A phenylalanine in a loop, flanked by a methionine and a proline, marks this binding site on a bacterial DUF1993 domain-containing protein. The site also offers charged helices, a pair of aspartates and hydrophobic strands.

Target sequence: MQLTMHQAAVPPLRRTLTNLIGVLAKAQAHAESQGLDPAVLLGSRLYPDMFPLTRQVQIAADIARRGVARLAGVEAAAVADDETSFEQLIVRLRNAIGELDGYSPEQLEGSAGRQVTVPVGRGQTITMEGWPFLSSFVLPNVYFHVTTAYGILRHNGVVLGKRDYLGEP

The starting design, a 77-residue minibinder: GSEKNKKALEKLKKELEKEIEDYDGEENEMEFDERITARIKKFRASVAGDPEVRELAREFLAEVNAKLRDLEMFFGN

Predicted structure:
């Protein structure tokens, strides 16, 4: 049996977003146990020119959702980045997982060679085939932002390890 | 009222759409995104008593977030 584009895209993205929910749940519990205002963690960033935790999570969810939608040849709905709590971010992640779960293998069939065009601003676009789009941009980007969210939280003292990121077997 | 708030939103939309159109990459992408979206969020807060305009502003925020997210896919931290 061959690996399909659905198998390459949906299970890995679903897993990493599910694990991020667990990471955020630990961060919320940490803030409660330490008497920290959750907004302190939500607004934390590794450096002034990097996005804060809230945006790292929003970006990870949206790149996953919109990436698979583009492979399927459909457009994902625009979602406002207006969360102010861990609970709202977890809802965003659950909604993104629900969208990923809604794709069938048939919807992604043939997408490996499909031309994907992404508008990148300034009237410009980037075009690539679906497999490089998934393997070199969507997946690495989601992992980048999930790992950055992990790093912000770990740097702030939330007890996290590689197992939280990878998930339990 | 609500008509005054709708006119204020349309003015904000025109200003921000022009800034996005004119964006040339000199300003860091994250800083540009945060500056643009903060103006929309501040506007939403200023019309807290006007649910219709708050929702129109939220829809505009979603459009801007999606547009700038594509730029960020390749350049953002």

All structures and binding effects here are computed, not measured. Swaps always refer to the binder, and each mutant is built on and compared with the running best, initially the starting design.

## Three charged positions

What do E34V, R44H and D70L do together? They are predicted to diminish binding sharply. Originally, E34 and R44 in binder helix 2 pair with target R45 and D82, while D70 in helix 3 pairs with target R66 and R70. The mutant cannot be placed reliably, plausibly because those salt bridges are gone.

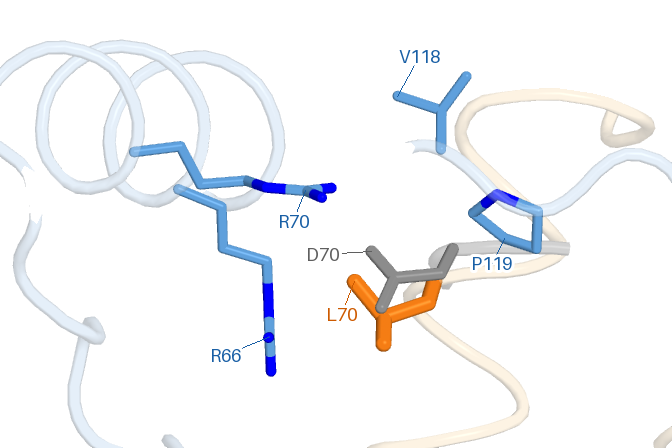
D70L near target R66 and R70, with the old side chain gray, the new one orange and target residues blue. These views use one predicted model apiece and draw its polar contacts as dashes; a bond that most other predictions lack is treated as absent in the text.

## Relocating a glutamate

How about M30E, E34L and D70E? The modelled interaction gets much weaker. Binder E30 takes over the bridge to target R45, but gives up methionine's packing against target D49 and M50. The longer E70 keeps both arginine partners yet leaves target V118 and P119.

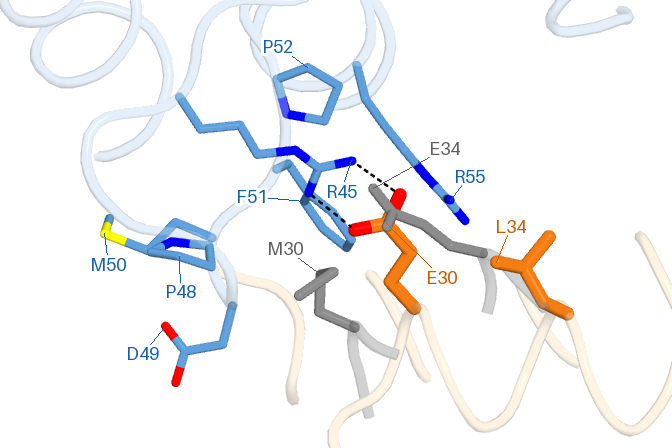
M30E and E34L beside target R45, M50 and F51.

## Two serines and a ring

Do M30S, D33S and N77F help? This mutant is expected to be a weaker binder. Its S30 hydrogen-bonds to the backbone of target D49, but S33 drops the salt bridge to target R55. At the binder's tail, F77 loses backbone hydrogen bonds with target F51 and Q56, a possible cause.

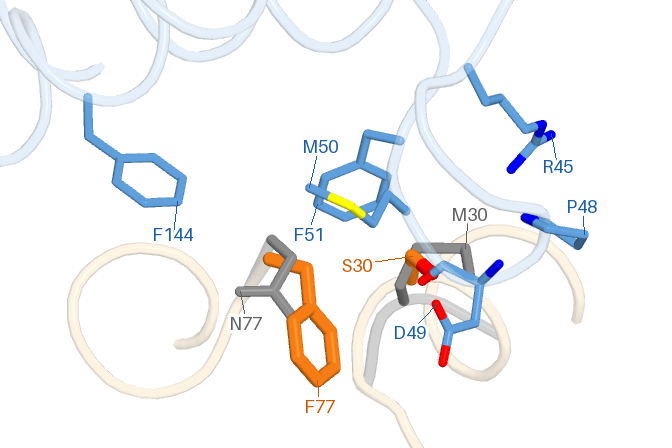
N77F and M30S around target D49, M50 and F51.

## Trading acids for hydrophobes

What follows from E29V, D70E and E72F? The design is predicted to bind far more weakly. Binder V29 and F72 both touch target F51, but E70 no longer pairs with target R66, and binder R58 lets go of target D82. Hydrophobic contact apparently cannot make up for those losses.

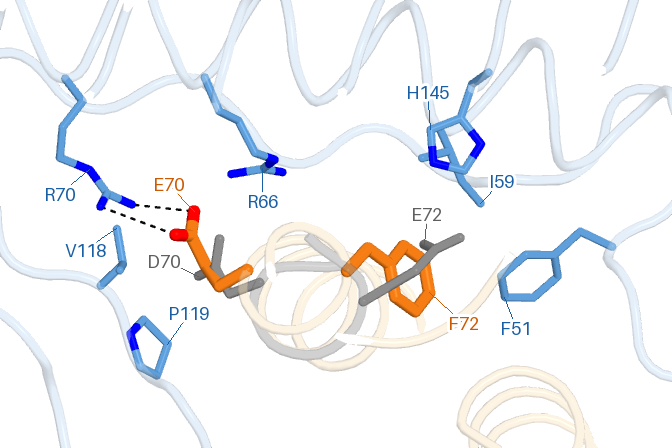
D70E and E72F with target F51, I59, R66 and R70.

## A lysine in helix 3

Where do E34I, A66K and L71V lead? Predicted binding stays about the same, so they are not kept. Binder K66 reaches a new salt bridge with target E75, while I34 loses target R45 and the shorter V71 loses target V120. Gains and losses may cancel.

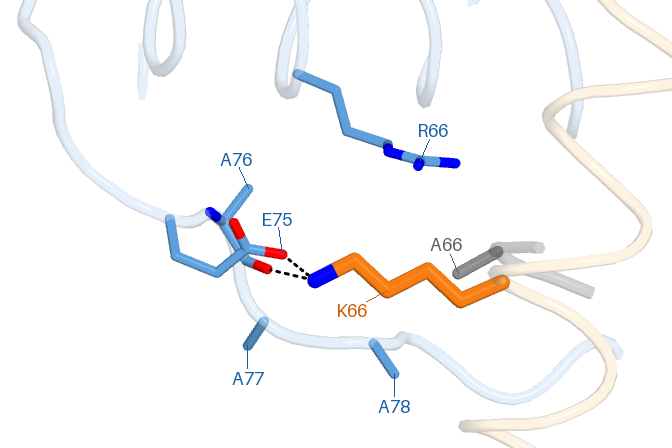
A66K near target R66, E75 and A78.

## Shorter side chains and a tyrosine

What happens with D33S, E34D and L61Y? The modelled interaction gets weaker. Binder D34 bridges target R45 and R55, S33 hydrogen-bonds to that same R55, and Y61 replaces binder N65 in bonding to the backbone of target D81. These reasonable contacts leave the decline unexplained.

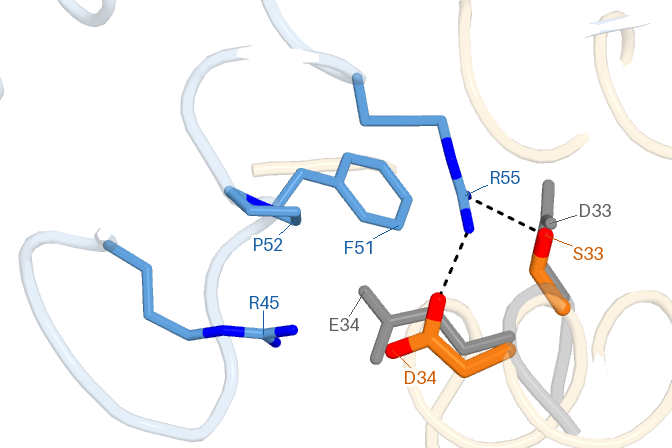
E34D and D33S facing target R45 and R55.

## Adding negative charge

Does the target welcome D33E, R58E and N65D? These swaps are predicted to diminish binding greatly. Binder E33 still pairs with target R55, but E58 and D65 in helix 3 lose their hold on the target's A80–D82 loop. Its two aspartates probably repel the new acids.

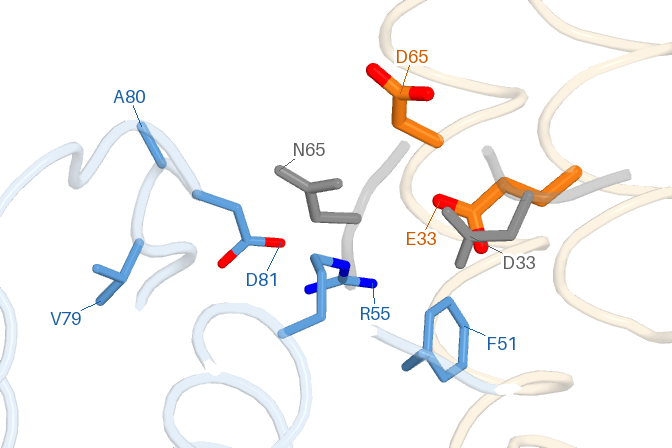
D33E and N65D with target R55 and D81.

## A nonpolar trio

How do G25P, N65A and D70L fare? The mutant is predicted to bind more weakly. P25, in a binder loop, gains contact with target R122, but A65 loses the hydrogen bond to target D81. L70 rests against target R70 without being able to balance its charge.

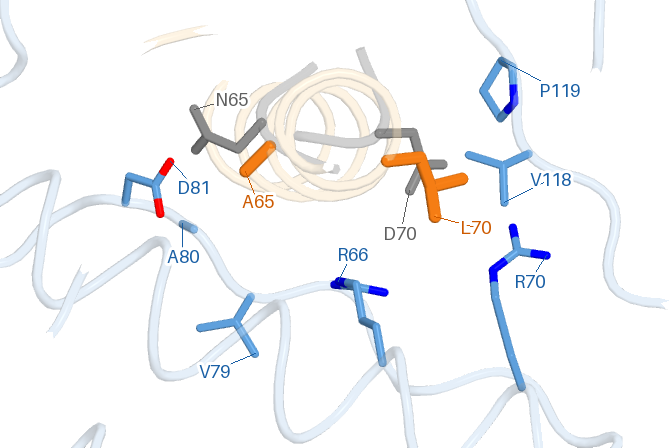
D70L and N65A near target R66, R70 and D81.

## Bulkier side chains

What comes of D33Y, N65R and N77W? A much weaker binder is expected. The original small polar residues bond with target R55, D81 and Q56, respectively. Larger ones may crowd the interface, but no dependable complex emerges to show it.

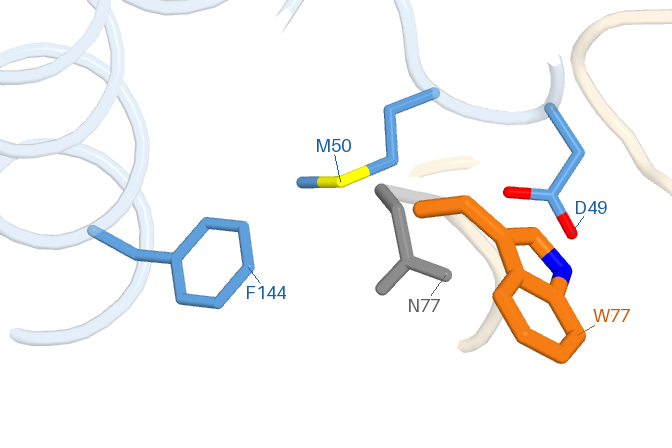
N77W beside target D49, M50 and F144.

## Hydroxyls and a charge reversal

And E34T, E72R and F74Y? The modelled interaction gets far weaker, and the binder's placement is uncertain. Binder F74 had nestled among target V118, V120, I126, M128 and F137, where a hydroxyl may be costly to bury. The other swaps remove the acid paired with target R45 and reverse a charge beside target F51.

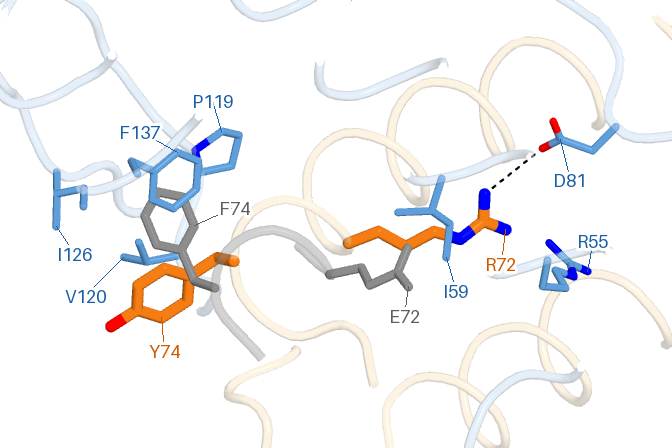
F74Y and E72R with target R55, V120 and F137.

## Trimming helix 3

What is the effect of N65M, R69A and F74V? They are predicted to diminish binding steeply. Binder M65 touches target D81 without hydrogen-bonding, and A69 forfeits arginine's salt bridges to target D62 and D81. Of the target's hydrophobic patch, the small V74 reaches only V120.

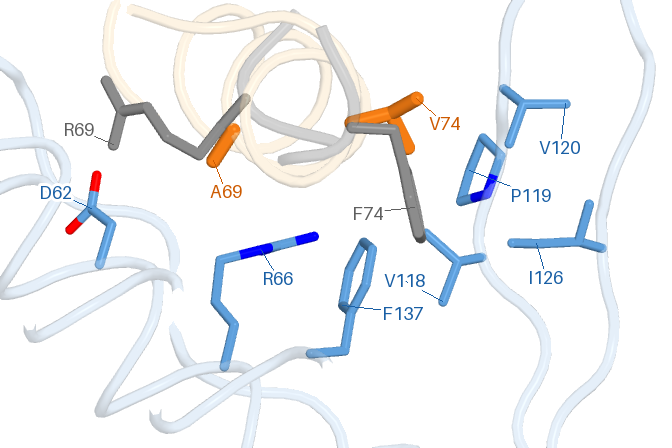
R69A and F74V near target D62, V120 and F137.

## Moving an aromatic

Do E31P, L71Y and F74I suit the site? The result is expected to be a far weaker binder. P31 in helix 2 takes over binder M30's contacts with target D49–F51, and Y71 loses target V120. I74 retains only target V120 and F137, suggesting that the patch needs a broad ring.

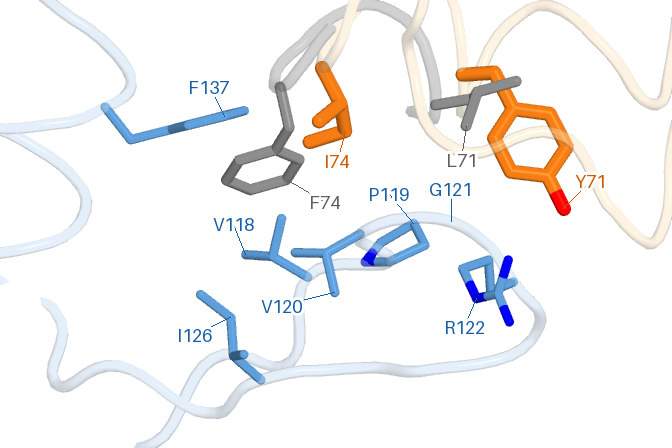
F74I and L71Y around target V120, I126 and F137.

## Polar residues along helix 2

What about M30T, D33S and T37N? They are predicted to boost binding, and this mutant becomes the running best. Binder T30 keeps methionine's packing on target D49, M50 and F51 and adds a hydrogen bond to the D49 backbone. S33 stays against target F51 without its former salt bridge, and N37, like its predecessor, only grazes target R55. Threonine's mix of hydroxyl and methyl may suit this loop, though no swap is tested alone.

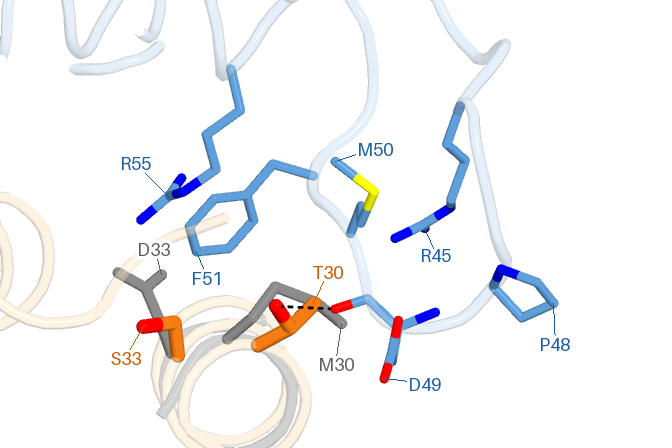
M30T and D33S beside target D49, F51 and R55.

## Smaller residues near the tail

How does this design respond to R69M, F74A and N77G? It is predicted to bind much more weakly. Binder M69 still lies against the target helix but cannot form salt bridges with target D62 and D81. A74 leaves the hydrophobic patch, and G77 loses target M50 and F51.

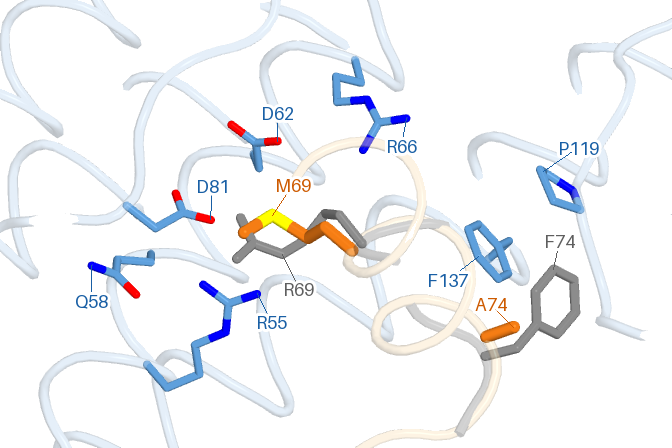
R69M and F74A with target D62, D81 and F137.

## Replacing three asparagines

What do N28Q, N65S and N77K bring? The modelled interaction gets stronger, and all three join the running best. Binder K77 preserves the tail's backbone hydrogen bonds and adds a salt bridge to target D49, whose backbone now also bonds with Q28 in a binder loop. That firmer hold may outweigh S65's lost hydrogen bond to target D81.

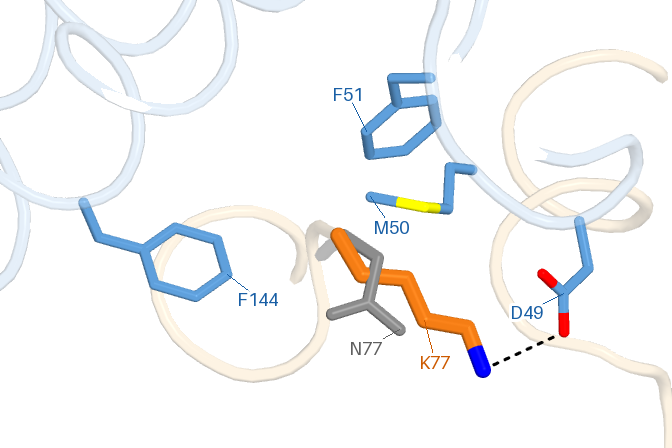
N77K next to target D49, M50 and F51.

## The middle of helix 3

Where do A66L, R69Y and D70Q leave things? A far weaker binder is expected. All three new residues touch the target, but Y69 loses the bridges to target D62 and D81, and Q70 those to target R66 and R70. Packing seems a poor substitute for paired charges here.

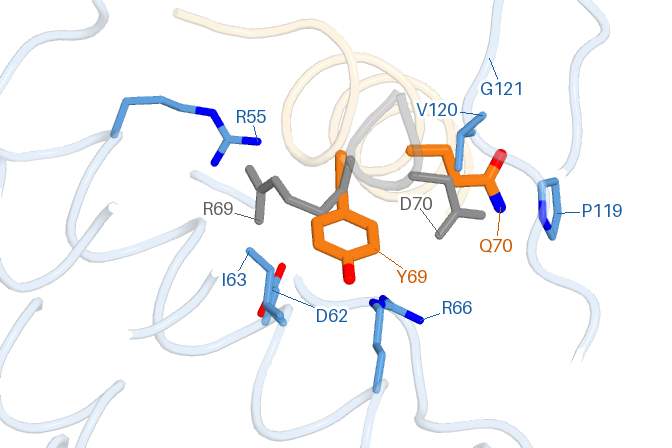
R69Y and D70Q near target D62, R66 and P119.

## A loop and two helices

How do Q28D, E34I and A62S perform? They are predicted to diminish binding. Binder D28 loses the hydrogen bond to target D49, perhaps through charge repulsion. I34 trades the bridge with target R45 for contact with target F51, and S62 slips off target A78.

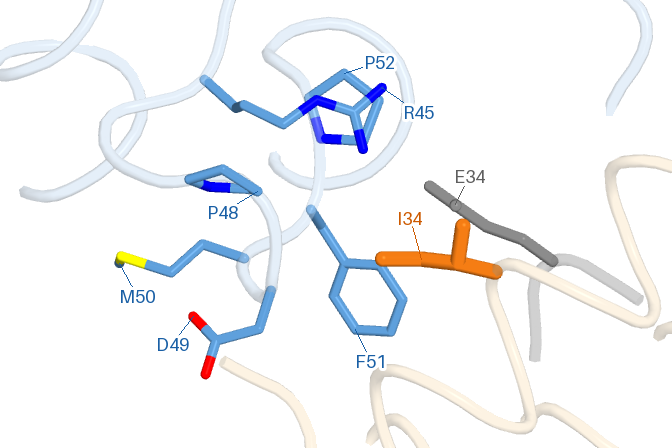
E34I beside target R45 and F51.

## What the target wants

The best design carries N28Q, M30T, D33S, T37N, N65S and N77K. It is predicted to bind far more tightly than the start, with a confidently modelled interface.

Its sequence: GSEKNKKALEKLKKELEKEIEDYDGEEQETEFSERINARIKKFRASVAGDPEVRELAREFLAEVSAKLRDLEMFFGK

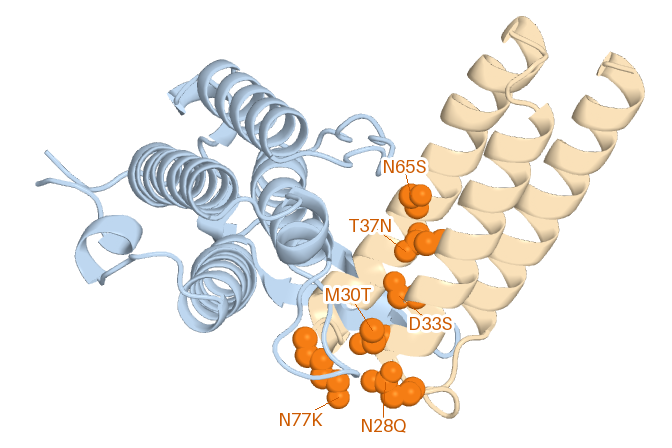
The final complex, with the target pale blue, the binder pale orange and changed side chains as orange spheres.

In binder helix 3, the predictions favor arginine at 69 for target D62 and D81, aspartate at 70 for target R66 and R70, and phenylalanine at 74 for the hydrophobic patch, with M73 packed alongside. Binder E34 complements target R45, while binder R44 and R58 complement target D82.

Around the target's D49–F51 loop, they favor polar side chains: glutamine at binder position 28 and threonine at 30 to bond with its backbone, and lysine at 77 to pair with its acid. They disfavor acids facing target D81 and D82, aromatics at binder position 77, smaller residues at 74 and neutral ones at 69 or 70. Because the swaps come in groups, each preference remains an inference.